The target was the calponin-homology (CH) domain of human plastin-3.

Target sequence: LSPEELLLRWANFHLENSGWQKINNFSADIKDSKAYFHLLNQIAPKGQKEGEPRIDINMSGFNETDDLKRAESMLQQADKLGCRQFVTPADVVSGNPKLNLAFVANLFNKYP

Starting minibinder sequence: PPEPGETKKEKKERERRSYKLKLKLADQFAEAMREAIEGGLSKKAVAKMRRKLAELLAILANV

In silico complex, binder last:
């Protein structure tokens, strides 16, 4: 089991629960940032348990037509979770595999 | 964006060094996870991973 395979299984668990489609990689399949919006929304704490904060993910950027602006909007939401590391909007849109894998690994580490 | 007093050439060199370090730290992030998987994702293996990841994030914050 590789880090990529573990993270894909984890991400797809959340994406399926959100009603979004599965992804097969953290390169081509995340370039439009849409899977990332759903992933962030799924993992963000909901304030339902005692002591759990509520962090609301703003999905309005999901409908942005410019890929770079959509990625920036997504990363602003990741920042709310303390997870805006490794990737710029350009890295997301280019599908940089190493940087996007690290971005997702950090999400998993903080919100497993 | 350029830093105060920074030339265009100096900005490009700084960005190149920062990007190379970011890639190196991303590789180390994945390696820390690989080691935790090899350790069966036990509480001990995950705790070791979390400590390493925190060190890498601290380095990244200065990039």
């Amino acid at each position: 089991l590789s880090p990529e395979e573990l993270l894909l299984r984890w991400a797809n668990f959340h994406l399926e629960n959100s009603g979004w489609q599965k992804i097969n990689n953290f390169s081509a399949d995340i370039k439009d940032s849409k899977a990332y919006f759903h992933l962030l929304n799924q993992i963000a704490p909901k304030g339902q348990k005692e002591g759990e904060p509520r962090i609301d993910i703003n999905m309005s950027g999901f409908n942005e037509t410019d890929d770079l602006k959509r990625a920036e909007s997504m990363l602003q939401q990741a920042d709310k979770l303390g997870c805006r590391q490794f990737v710029t909007p350009a890295d997301v849109v280019s599908g940089n595999p190493k940087l996007n894998l690290a971005f997702v690994a950090n999400l998993f580490n903080k919100y497993p | 964006p350029p830093e105060p007093g920074e030339t265009k050439k100096e900005k490009k060199e700084r960005e190149r060094r920062s990007y190379k370090l970011k890639l190196k730290l991303a590789d180390q992030f994945a390696e820390a996870m690989r080691e935790a998987i090899e350790g069966g994702l036990s509480k001990k293996a995950v705790a070791k991973m979390r400590r390493k990841l925190a060190e890498l994030l601290a380095i990244l914050a200065n990039v």

All structures and outcomes below were computed from predictions of the binding interface, not measured.

The first variant, A30I, replaced an alanine in binder helix 1 that only grazed target Pro3 and Leu101. In short, binding was likely slightly better, and this variant became the reference, the design to which further substitutions were applied. Isoleucine packed against both residues, probably filling nonpolar space that alanine had left open.

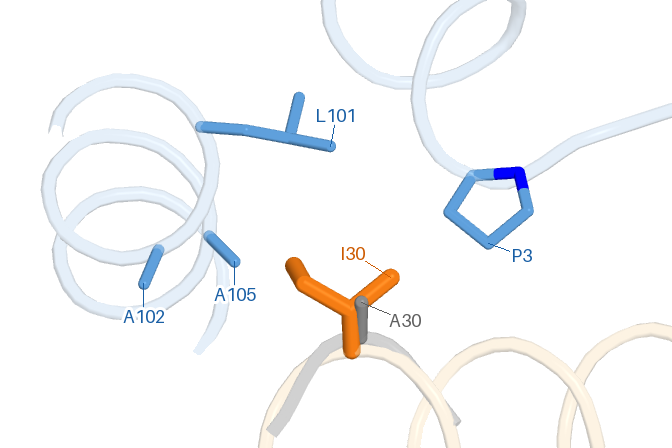
A30I beside target Pro3 and Leu101, with the old side chain gray, the new one orange and target residues blue. Throughout, dashed lines are the polar contacts of just the one model drawn; the description keeps to bonds found in a majority of the models.

In F29A/M33L/L53F, binder Phe29 had touched target Phe86, Ala105 and Asn106; Met33 had touched target Pro3, Leu7, Ala105 and Phe108; and Leu53, in helix 2, had met target Asn109. Predicted binding was better, making this the reference. Ala29 kept little contact and Leu33 lost target Ala105, but Phe53 covered target Ala105, Asn106 and Asn109. Binder Leu41, Met49 and Leu57 also gained contacts. The new ring may have taken over space vacated by the old, although no substitution was tested alone.

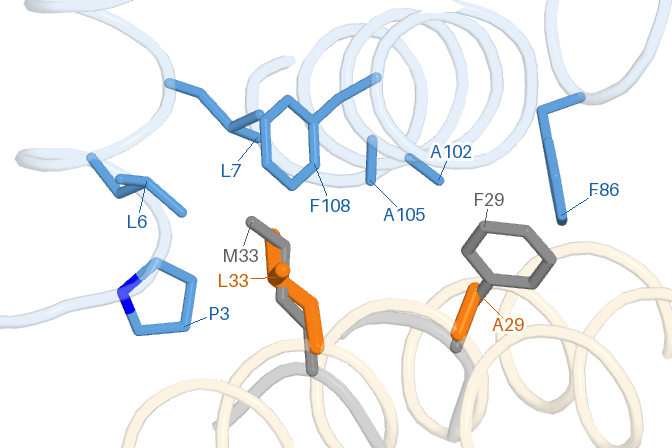
M33L and F29A with target Pro3, Leu7, Phe86, Ala105 and Phe108.

L57N altered a helix 2 leucine lying against target Gln85, Phe86 and Asn106. The modelled interface rated about equal to the reference, which was kept. Asparagine lost target Phe86 but hydrogen-bonded to Asn106, apparently an even exchange.

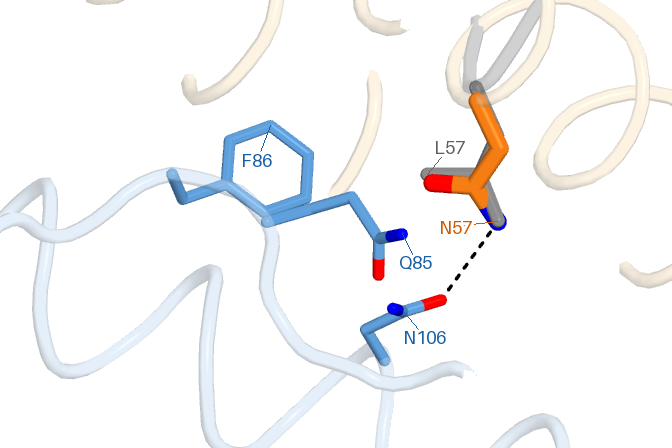
L57N with target Gln85, Phe86 and Asn106.

A26M enlarged a helix 1 alanine resting on target Phe86 and Lys98. Introducing it sharply decreased predicted affinity, and it was dropped. No reliable binding pose emerged, suggesting that the helix lay too close to the target here to accommodate methionine.

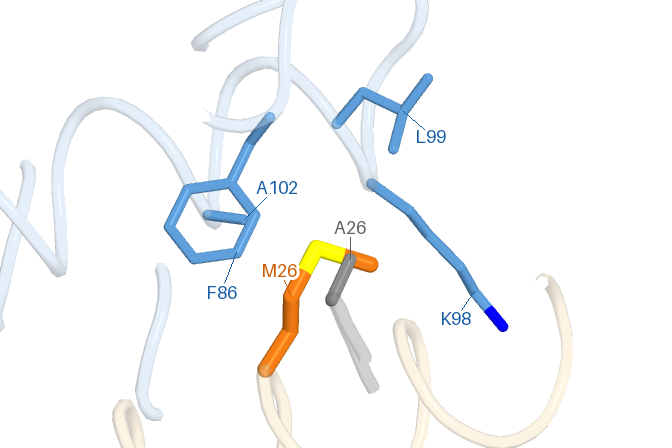
A26M with target Phe86, Lys98, Leu99 and Ala102.

K43G/V46M/L57N combined the asparagine substitution with changes at two helix 2 positions lacking consistent target contact. The predicted result was essentially no change, and the reference stood. Met46 reached target Phe108 and Pro112, while binder Arg50 lost its hydrogen bond to the backbone of target Asn109, so gains and losses may have cancelled.

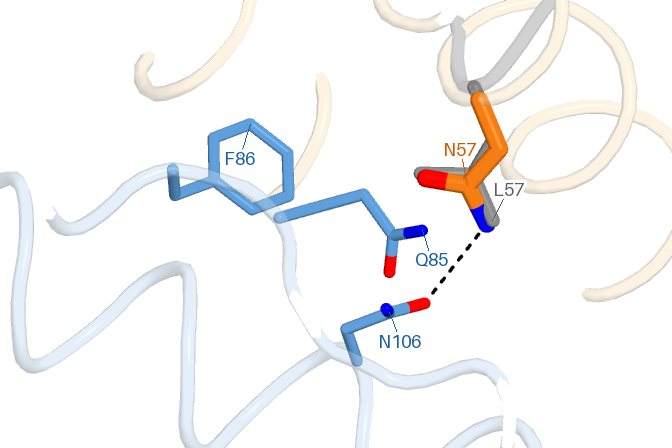
L57N of this variant with target Gln85, Phe86 and Asn106.

In L23K/D27F/A29M, binder Leu23 had rested on target Leu99, Asp27 had formed a salt bridge with target Lys98, and Ala29 had brushed target Phe86. Binding was predicted to be worse than that of the reference, which was retained. Met29 packed against target Phe86 and Ala102, but Lys23 made only marginal contact and Phe27 had no steady partner. Binder Tyr19 and Lys22 also lost their polar interactions, and these losses plausibly outweighed the added packing.

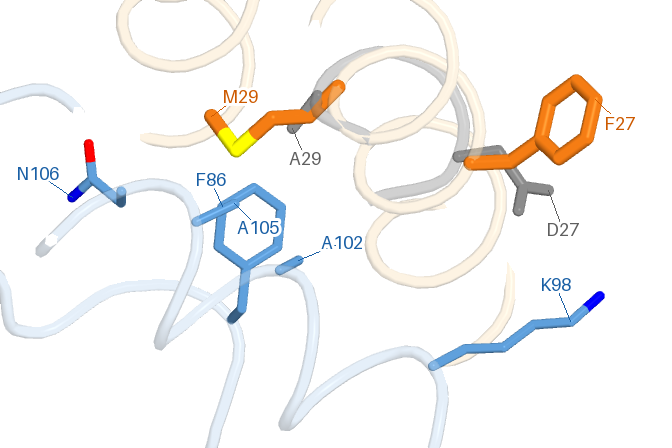
A29M and D27F with target Phe86, Lys98 and Ala102.

L41I/F53V/L57Q changed a binder loop leucine touching target Leu6, along with the helix 2 residues flanking target Asn106. The computed interface rated far below the reference, and the variant was discarded. The binder could not be placed with confidence. Valine may have been too small to replace the ring, though its effect was not isolated.

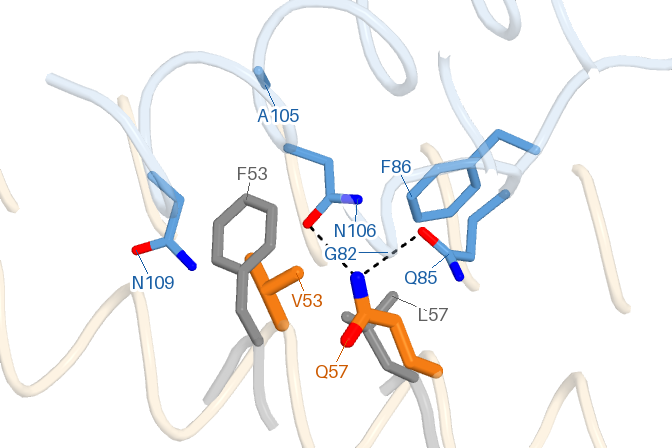
L57Q and F53V with target Gln85, Phe86, Ala105, Asn106 and Asn109.

In K22M/F53Q/L60I, binder Lys22 had formed a salt bridge with target Asp91 and a hydrogen bond to the Phe86 backbone. Binder Phe53 had covered the target helix around Asn106, and Leu60 had touched target Gln85 and Phe86. These substitutions greatly reduced expected affinity and were not kept. No dependable pose remained, perhaps because a charged anchor and a hydrophobic one were removed together.

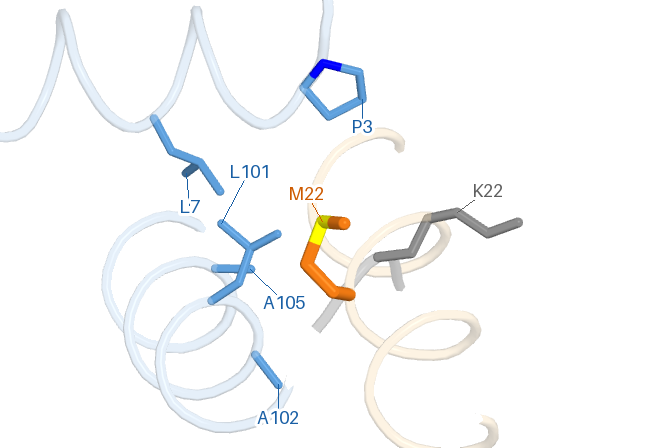
K22M, with the reference superimposed on the variant's pose, near target Pro3, Leu7 and Leu101.

L33W/R50H/L57Q replaced the binder leucine facing target Pro3, Leu7 and Phe108, the arginine bonded to target Asn109, and the leucine spanning target Gln85, Phe86 and Asn106. In brief, binding was likely worse, and the reference held. Trp33 reached further across the target and His50 preserved the hydrogen bond, but Gln57 retained only target Gln85. Binder Lys22 lost its backbone hydrogen bond, and the contacts of Ile30 and Ile37 shifted, hinting that the bulky indole had displaced helix 1.

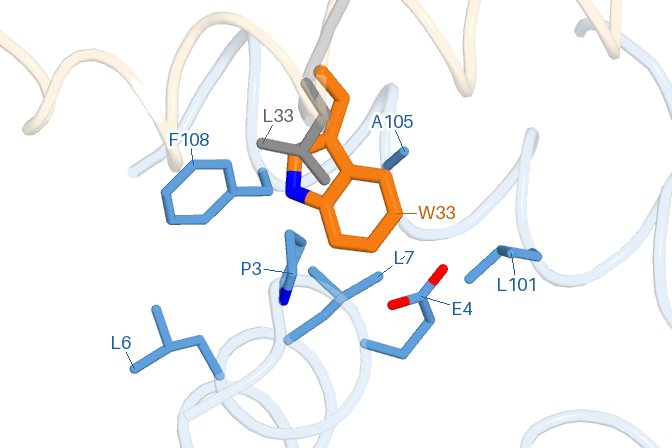
L33W with target Pro3, Glu4, Leu7, Leu101, Ala105 and Phe108.

D27Y/I37V/L57Y altered the binder aspartate paired with target Lys98, the isoleucine against target Leu1, Pro3 and Leu6, and the leucine beside target Phe86. Modelled binding was far worse than that of the reference, which remained. No trustworthy pose was available to explain this, though crowding by the tyrosines and reduced packing by valine were both possible.

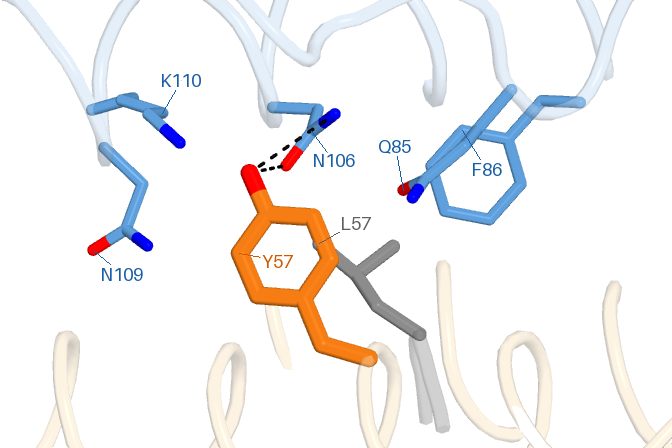
L57Y with target Gln85, Phe86, Asn106 and Asn109.

In Y19L/F53T/L60F, binder Tyr19 had hydrogen-bonded to target Asn96 and touched Leu99, while binder Phe53 and Leu60 had supplied packing from helix 2. The predicted interface ranked far below the reference, and the variant was set aside. Its pose was uncertain. A small polar residue at position 53 was a plausible cause, but the other substitutions could have contributed.

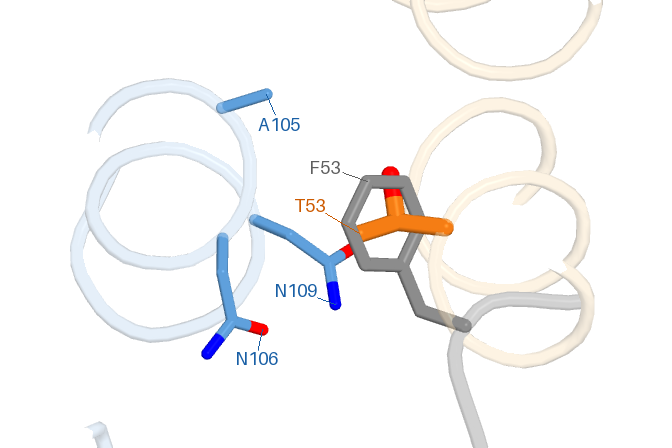
F53T with target Ala105, Asn106 and Asn109.

R50L removed the binder arginine that hydrogen-bonded to the backbone of target Asn109. Introducing leucine greatly lowered predicted affinity, and it was not retained. No convincing complex formed in the model, leaving it unclear whether the lost bond or something particular to leucine was responsible.

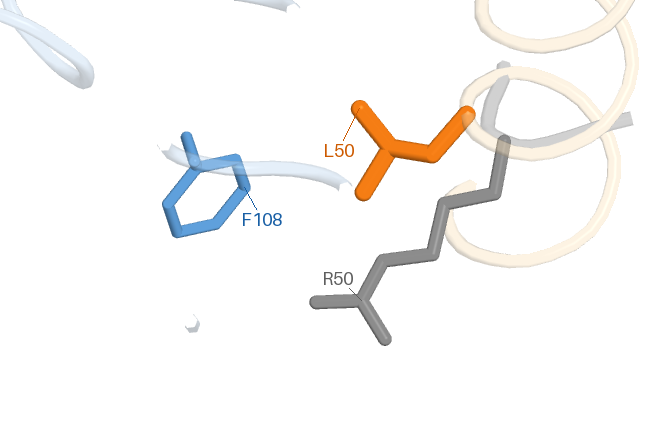
R50L, with the reference superimposed on the variant's pose, near target Phe108.

K22Y replaced the binder lysine that engaged target Asp91, Phe86 and Leu99. The predicted verdict was far worse binding, so the reference stayed. The binder found no well-defined position, probably because a neutral ring could not reproduce the charge pairing and reach of lysine.

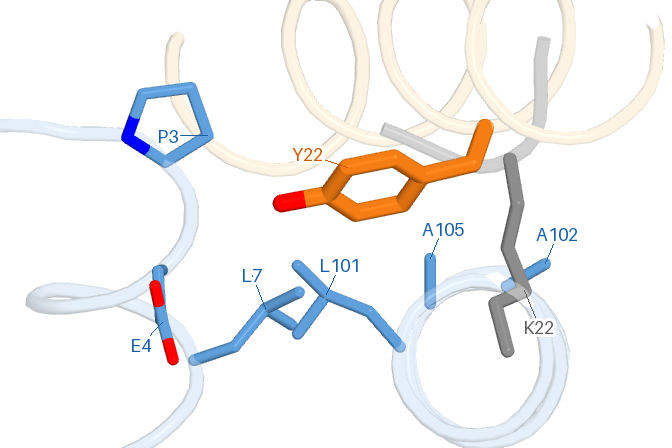
K22Y, with the reference superimposed on the variant's pose, near target Pro3, Glu4, Leu7 and Leu101.

L23E put a charge where a binder leucine had rested on target Leu99. Expected binding was on par with the reference, which was kept. Glutamate only skimmed target Lys98 and Leu99, suggesting that packing at this position contributed little.

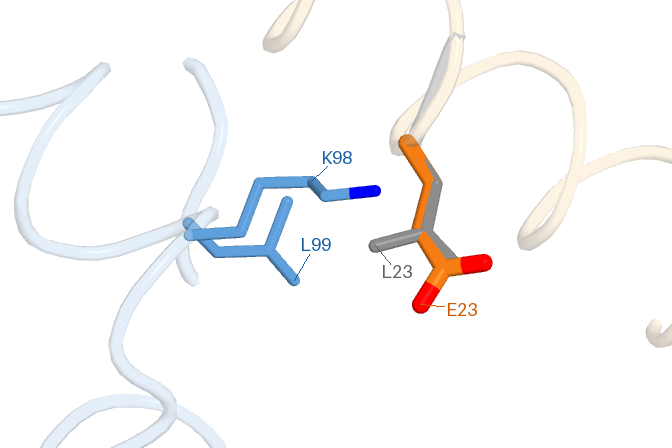
L23E with target Lys98 and Leu99.

L23E/L25A/L57N joined two earlier substitutions with the shortening of binder Leu25, which had scarcely reached target Phe86. The modelled interface rated about level with the reference and did not replace it. Asn57 hydrogen-bonded to target Gln85 and binder Ala29 settled against target Phe86, possibly offsetting the loss of the backbone hydrogen bond made by binder Lys22.

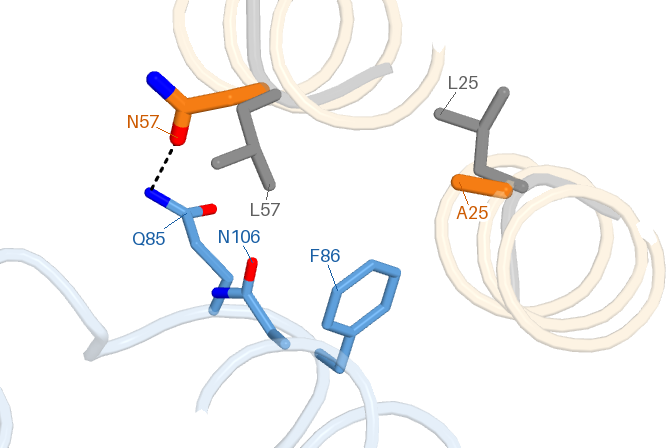
L57N and L25A with target Gln85, Phe86 and Asn106.

Y19K/K22R/R34E changed the helix 1 tyrosine bonded to target Asn96, the lysine paired with target Asp91, and an arginine touching target Pro3. Together the substitutions slightly increased predicted affinity, and the variant became the reference. Lys19 gave up the hydrogen bond but joined Arg22 in forming salt bridges to target Asp91. Arg22 preserved the bond to the target Phe86 backbone, and Glu34 still touched target Pro3. Extra positive charge around the aspartate may have helped, although no single substitution could be credited.

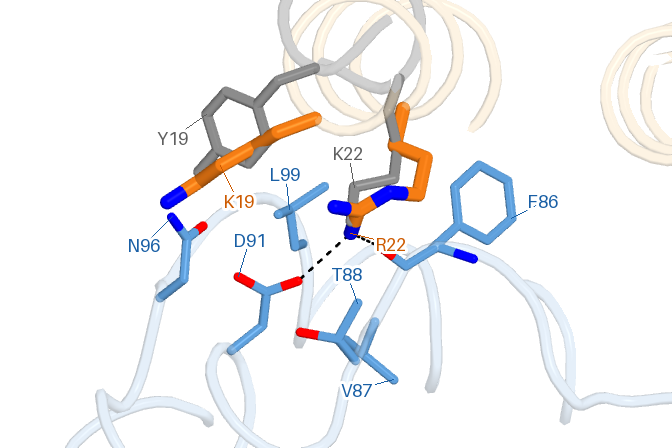
K22R and Y19K with target Phe86, Asp91, Asn96 and Leu99.

D27K/R50V/F53I replaced the binder's salt-bridge partner for target Lys98, its hydrogen-bond donor to target Asn109, and the ring over target Ala105, Asn106 and Asn109. Overall, binding was likely unchanged, and the reference stood. Lys27 and Val50 made only glancing contacts, and Ile53 kept just target Asn109. The contacts did not explain this tolerance, particularly given the result for R50L.

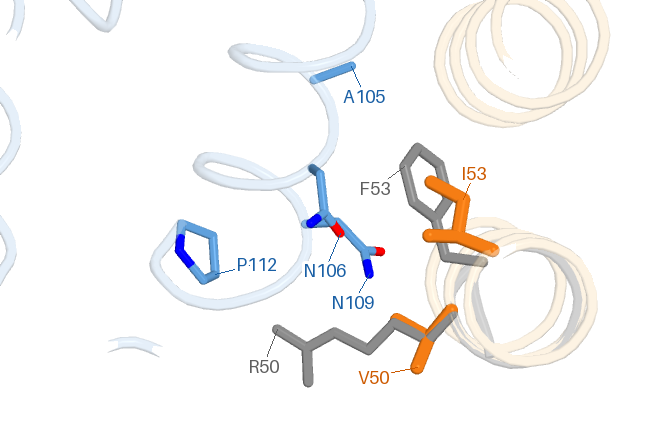
F53I and R50V with target Ala105, Asn106, Asn109 and Pro112.

The best design overall carried Y19K/K22R/F29A/A30I/M33L/R34E/L53F. It had a confidently modelled interface and was predicted to bind far better than the starting binder.

Final sequence: PPEPGETKKEKKERERRSKKLRLKLADQAIEALEEAIEGGLSKKAVAKMRRKFAELLAILANV

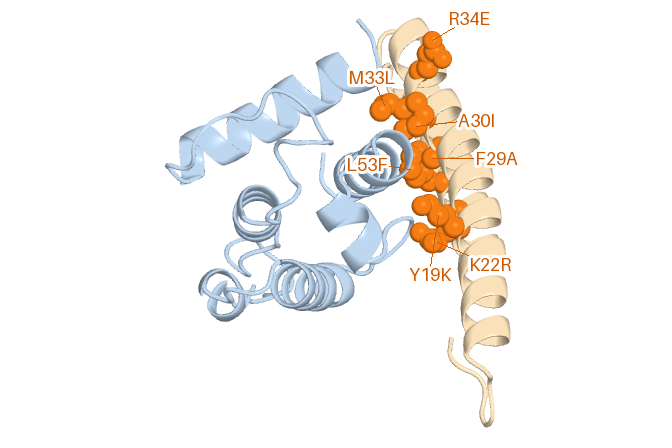
The whole final complex, with the target pale blue, the binder pale orange and side chains that differ from the start as orange spheres.

The predictions favored a binder that brought positive charge to target Asp91, with lysine or arginine at position 22 and perhaps lysine at 19. Along helix 1 they favored a small residue at 26, against target Phe86, and aliphatic side chains at 30, 33 and 37 over the nonpolar patch around target Pro3, Leu7 and Leu101. On helix 2 they favored a sizeable hydrophobic residue at 53, facing target Asn109; the best design paired phenylalanine there with alanine at 29. Binder positions 23 and 57 tolerated glutamate and asparagine, respectively, and the polar bonds from 27 and 50 were dispensable in one combination.

The clearest predicted liabilities were methionine at 26, tyrosine at 22 and leucine at 50. Valine or polar residues at 53, aromatic residues at 27 and tryptophan at 33 also warranted caution, although each appeared only alongside other substitutions.